Designing a nanobody against a Deinococcus alkaline shock protein-related protein

The target is an alkaline shock protein-related protein from Deinococcus: MATPEVDISKSVLLDIAATTLEGIEGTEIAAAPLKMGEVIRNQPGSRRPRALRVTREGQDVTVDLGLNVDYGRNLLAVSQQAQRAVRENIELMTGLKVRAVNVAVQGVCLPRGQAS

The binder starts as this nanobody: EVQLVESGGGVVQPGGSLRLSCAASGFTGRFLTMEWVRQAPGKGPEWVSSIALLNGRTLYADSVKGRFTISRDNSKNTLYLQMNSLRPEDTALYYCARGYGPRGSLSGLRSDYSSQGTLVTVSS

Predicted complex (target, then binder):
């Protein structure tokens, strides 16, 4: 009787990518852009999906993500760091091949004031 | 809030063995790594080994591959580095760290390091 094969779901791939991005200072995953005709719900606890998508074809993975980046950061360097880190972690933790990590900088965040 | 405390360092002769331990607390997130980094006198930090918390896969620097083994216990709160066939160039202060990916500190990713480290001296 064969041992069941472990299947790597899209939700695991998304979580690996999101956790990896937490390790990059000065960035956050942006909200997904609104599509034409979408209605924004104004309810307590409402949330938009993250600009993070994984597409899988067999053993190949493509990641599409949008980032908000803190003001003053080098946008190209941060994007390339995200590309390398996400690819490396997915490949290490799953054994799948990452074909591409496509990064769009969707916004630039101004520094927030800090109060204790 | 992560606390990392290393132990197990000491003085050994070349060819000897040591086992380093790192007790970790405040540990969250299944998609993180733990790693060992060392710093020899007068040199910058050098990544030694990582273990992915999700699946236990390990990575090693070429300089230690085949001689060192990273592992963690069943409680997943203690990280180990078994160091065999020690050489004088392994002499360094060894730190454990929690990272956000393989070789987190060398990849420019954020890492939480212990403040103390444990000293390993390999000399005849």

The site is mostly helical, with greasy target residues such as I16, L92 and M93 among polar ones such as T19, E22 and N89. The nanobody meets it with F31 and L32 in CDR1, several CDR2 residues, and the stretch from Y100 to R110. Numbering runs sequentially along each chain, following no antibody scheme. Every structure and outcome here is computed, and none comes from measurement.

What does R57->P do in the binder's CDR2? It is predicted to impair binding severely. Arginine rests against target L92 and hydrogen bonds to its backbone, whereas the mutant cannot be placed reliably on the target. Proline restricts the backbone and may distort the loop.

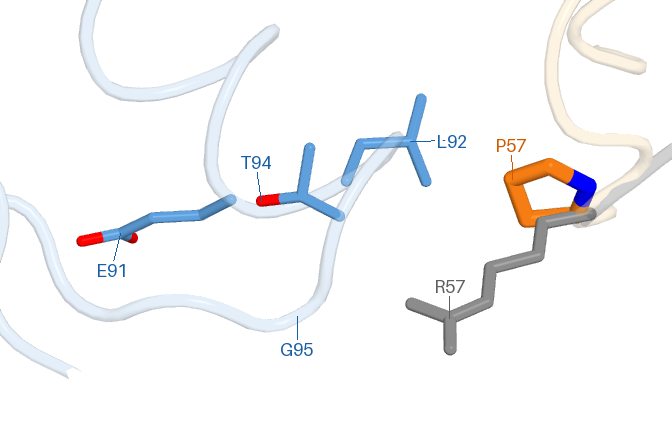
R57->P laid onto the earlier pose, with the old side chain gray, the new one orange, and target E91, L92, T94 and G95 blue. These views use one predicted model apiece and draw its polar contacts as dashes; some don't hold up in repeat predictions, and the text doesn't count them.

How about T33->W in CDR1? Predicted affinity increases greatly, and this becomes the best design so far. Threonine only grazes target M93, while tryptophan lies against L92 and M93 and hydrogen bonds to N89. Its broad ring and NH donor seem well matched to a greasy patch with a polar neighbour.

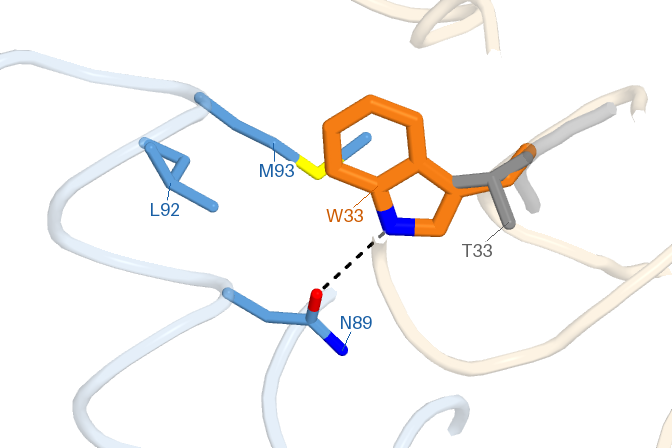
T33->W with target N89, L92 and M93.

With W33 carried forward, does L53->I in CDR2 matter? Predicted binding is about the same, so leucine stays. Neither side chain keeps a lasting contact with the target.

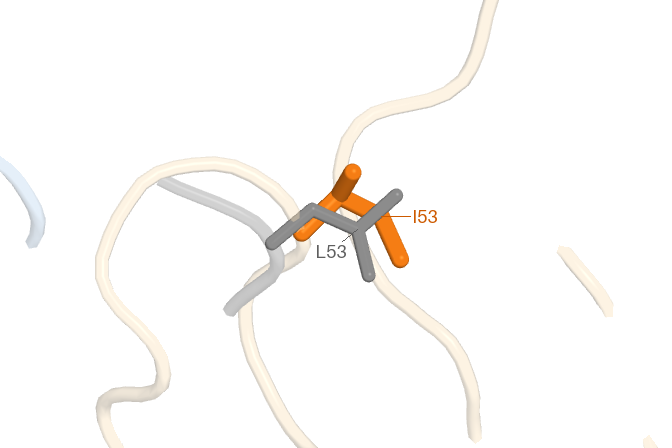
L53->I, with no target residue near enough to draw.

What follows from P102->N? The modelled interaction gets much weaker. Proline sits against target E88 and L92; asparagine hydrogen bonds to E88 but leaves L92. The pose shifts, and binder L32 loses target T20, N89 and M93. Proline's rigid, nonpolar ring may help seat the nanobody.

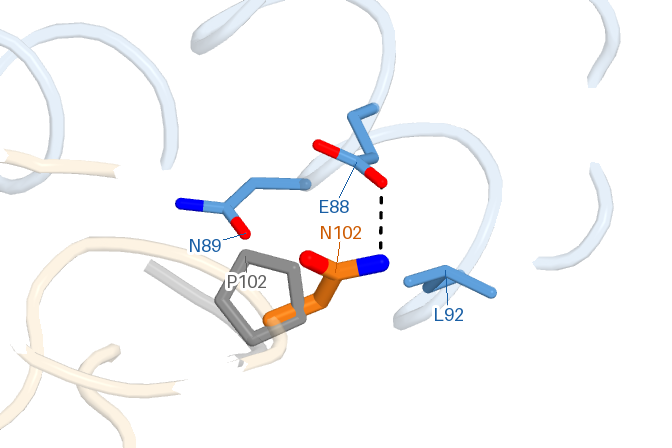
P102->N with target E88, N89 and L92.

What if W33->E and Y100->K come together? The mutant is a far poorer predicted binder, with no dependable pose. Both positions trade rings for charges, W33 at target L92 and M93, and Y100 at target T19, E22 and G23. Burying charge there is probably costly, though either change could be responsible.

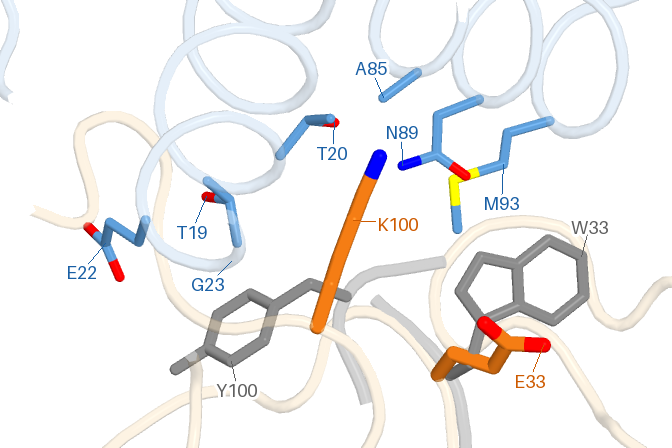
W33->E and Y100->K laid onto the earlier pose, near target T19, E22, G23, N89 and M93.

How does R103->Y fare? Predicted affinity hardly moves, and arginine stays. The salt bridge to target E88 disappears and tyrosine finds no stable partner, while binder L109 gains target Q81. That bridge appears dispensable.

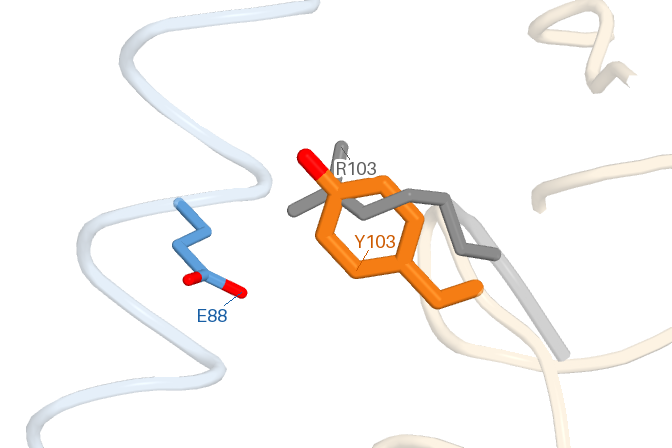
R103->Y with target E88.

What about Y100->R with L109->Y? The pair underperforms in silico. Arginine keeps the contacts of Y100 and adds a salt bridge to target E22, but tyrosine at 109 gives up leucine's hold on target G23, I24 and A85. CDR1 contacts also rearrange. The lost packing may outweigh the new bridge, although neither change is tested alone.

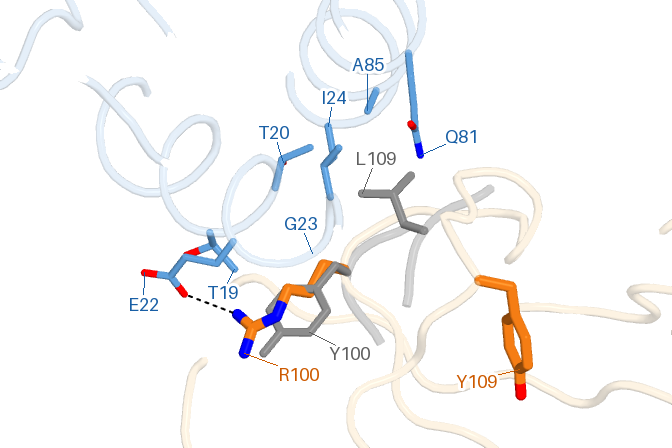
Y100->R and L109->Y with target T19, E22, G23, I24 and A85.

What does L54->F bring to CDR2? Predicted affinity decreases. Leucine contacts target I16 and M93; phenylalanine keeps M93 but exchanges I16 for V12, and binder L32 loses target N89. The larger, flat ring perhaps fits this spot less well.

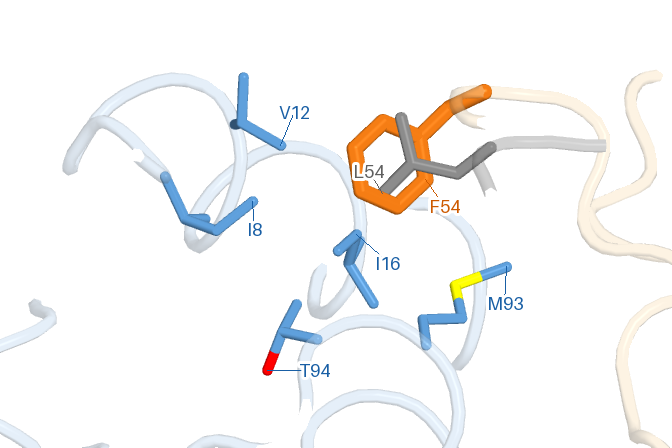
L54->F with target V12, I16 and M93.

And W33->Y together with G101->Q? This is a much poorer predicted binder. Tyrosine preserves tryptophan's partners, including the hydrogen bond to target N89. Glycine only brushes N89, whereas glutamine presses on target A85, which binder L109 loses. Crowding at 101 is plausible, but the smaller ring at 33 may also matter.

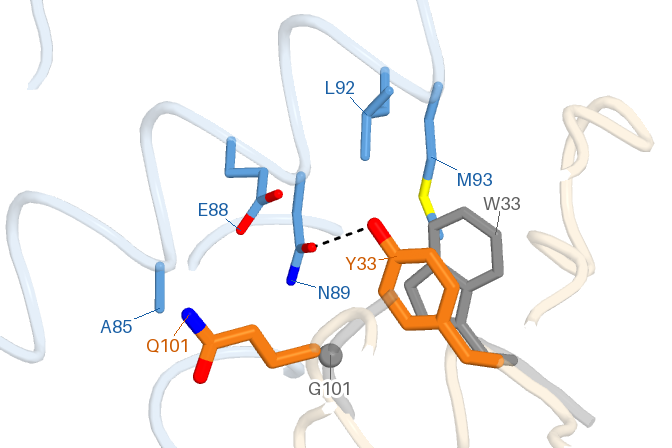
W33->Y and G101->Q with target A85, E88, N89, L92 and M93.

What happens with L32->Y in CDR1 plus R110->K? The modelled interaction gets much stronger, and both changes enter the best design so far. Leucine touches target I16, T19, T20, N89 and M93; tyrosine keeps only T19, but binder F31 now settles onto target D15, I16 and T19. Lysine retains arginine's contacts with target G23 and adds a hydrogen bond to the E22 backbone. Binder A52 and L54 lose target M93. The gain could reflect a reseated CDR1, the lysine's bond, or both.

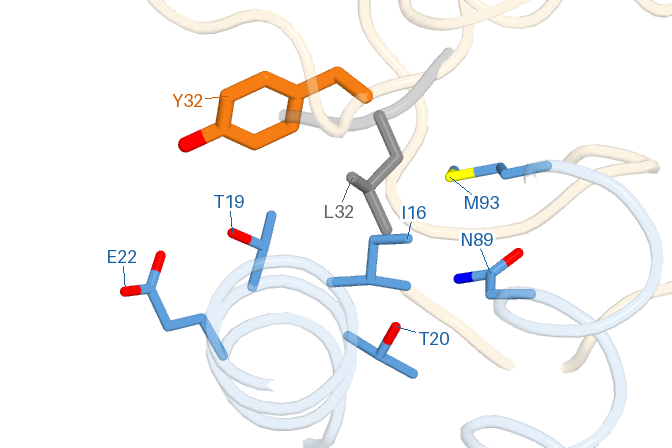
L32->Y with target I16, T19, T20, N89 and M93.

On this background, what does N55->M do in CDR2? Predicted binding holds level, and asparagine stays. It lies against target M93 and hydrogen bonds to the backbone of L92 and M93, while methionine merely skims target T3, I8, M93 and T94. Binder R57 gains contact with target L92, possibly compensating.

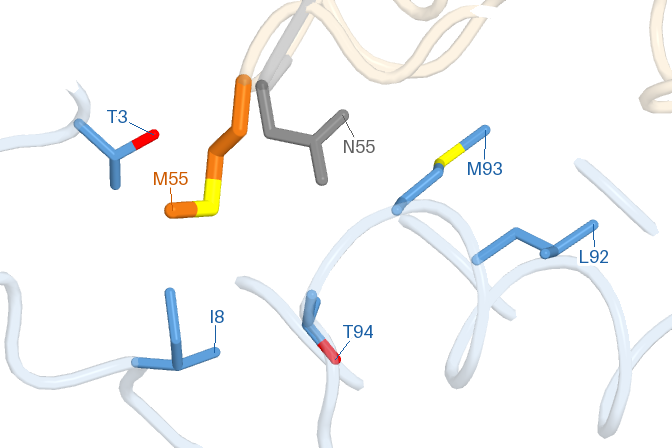
N55->M with target T3, I8, L92, M93 and T94.

How do Y32->S and N55->Q fare together? Predicted affinity decreases sharply. Glutamine preserves asparagine's backbone hydrogen bonds, but serine scarcely reaches target T19, where tyrosine rests. Losing the ring is the likelier cause, though the pairing leaves that unproven.

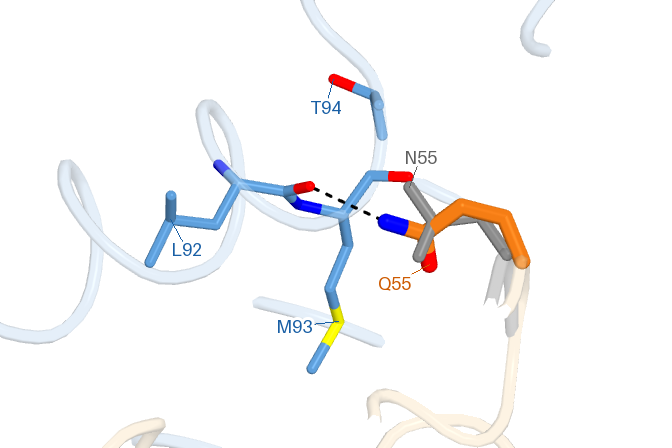
N55->Q with target L92, M93 and T94.

What comes of F31->H with G101->F? The mutant underperforms badly in silico. Histidine, though more polar, still covers target D15, I16 and T19. Phenylalanine at 101 leans on target A85, while binder L109 loses target G23 and A85, and binder G108 loses its backbone hydrogen bond to target Q81. Again a side chain at 101 seems to displace L109, though histidine may share the blame.

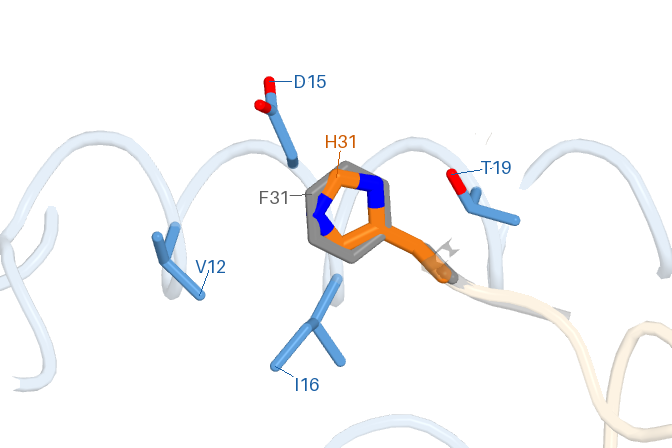
F31->H with target V12, D15, I16 and T19.

Does N55->Y make a difference? The modelled interaction is about as strong as before, and the change is not kept. Tyrosine trades the backbone hydrogen bonds for packing against target I8 and T94, and binder R57 gains target L92, apparently an even exchange.

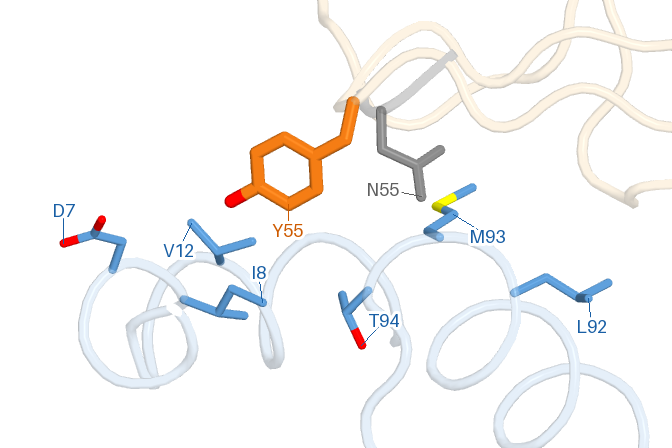
N55->Y with target I8, L92, M93 and T94.

What about R57->V? Predicted affinity is essentially unchanged, so arginine remains. Either residue only brushes target L92. This suggests that the earlier proline result owes more to proline itself than to losing arginine, although the background differs.

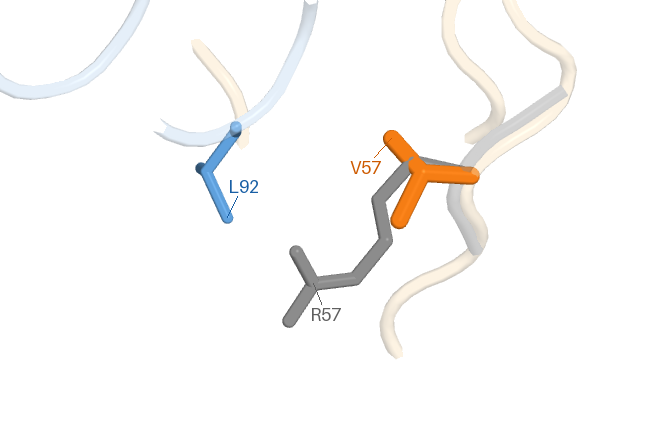
R57->V with target L92.

How does R30->N in CDR1 play out? It performs about equally in silico and is not adopted. A glancing contact with target V12 goes, as does binder K110's hydrogen bond to the target E22 backbone, so neither looks essential.

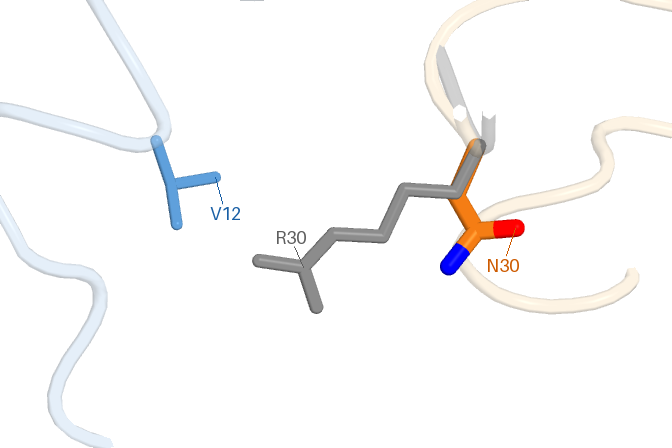
R30->N with target V12.

What if R30->F accompanies R103->E? Together they are predicted to impair binding greatly. Phenylalanine finds no steady partner, and binder K110 loses its bond to target E22. Glutamate forms a salt bridge with target R84 and touches A85, but sits near E88, arginine's former partner. Repulsion between like charges is a reasonable guess, though the change at 30 may contribute.

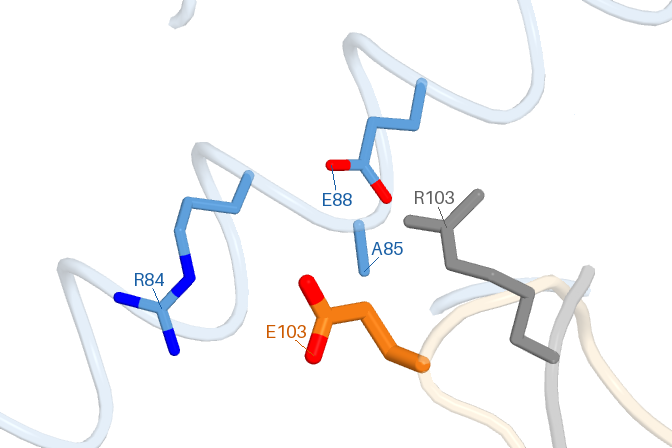
R103->E with target R84, A85 and E88, the old binder laid onto the new pose.

Where do R57->A and Y100->Q lead? They give a poorer predicted binder. Alanine, like arginine, hardly meets target L92. Glutamine keeps target T19, G23 and the backbone bond to N89, but both it and binder K110 lose their contact with target E22. Since 57 tolerates valine, the missing tyrosine ring is the stronger suspect.

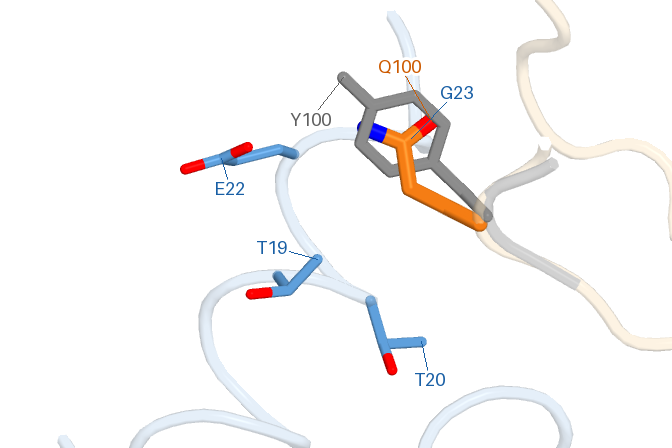
Y100->Q with target T19, T20, E22 and G23.

What do W33->S and R103->S do? The modelled interaction gets far weaker. Serine at 103 replaces the salt bridge to target E88 with hydrogen bonding. Serine at 33 loses the bond to target N89 and scarcely reaches L92 and M93, and CDR2 contacts rearrange. Because the bridge appears dispensable, removing tryptophan probably costs more.

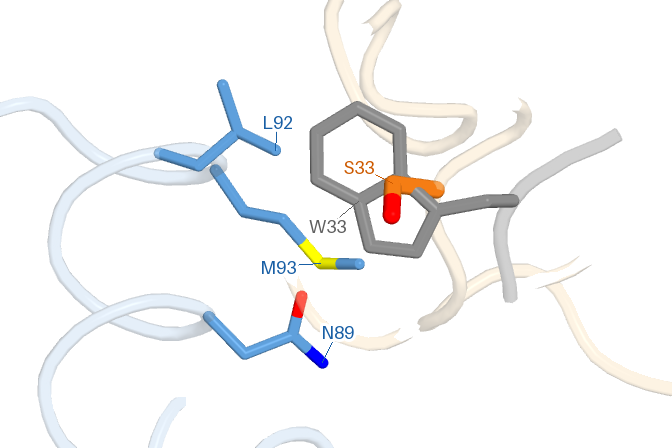
W33->S with target N89, L92 and M93.

The best design overall carries T33->W, L32->Y and R110->K, and is a far better predicted binder than the start, with a confidently modelled interface: EVQLVESGGGVVQPGGSLRLSCAASGFTGRFYWMEWVRQAPGKGPEWVSSIALLNGRTLYADSVKGRFTISRDNSKNTLYLQMNSLRPEDTALYYCARGYGPRGSLSGLKSDYSSQGTLVTVSS

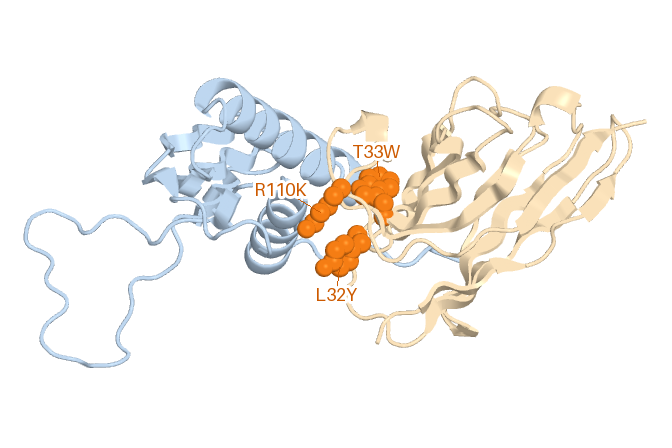
The final complex, with the target pale blue, the binder pale orange, and side chains that differ from the start as orange spheres.

So what does this target want from a binder? The predictions most clearly favor tryptophan at binder position 33, covering target L92 and M93 while hydrogen bonding to N89. They also favor aromatic rings at binder 31, 32 and 100 around target T19, leucine at 109 against target G23, I24 and A85, and lysine at 110 beside target E22 and G23, although this evidence comes from paired changes. Single changes support a rigid proline at binder 102 and leucine over phenylalanine at 54.

Binder positions 30, 53, 55, 57 and 103 allow some variation. The predictions argue against proline at 57 and, less directly, against small or charged residues at 33, bulk in place of G101, and a negative charge at 103 near target E88. Across these mutants, they tend to favor preserving well-fitted packing over adding a hydrogen bond or salt bridge at its expense.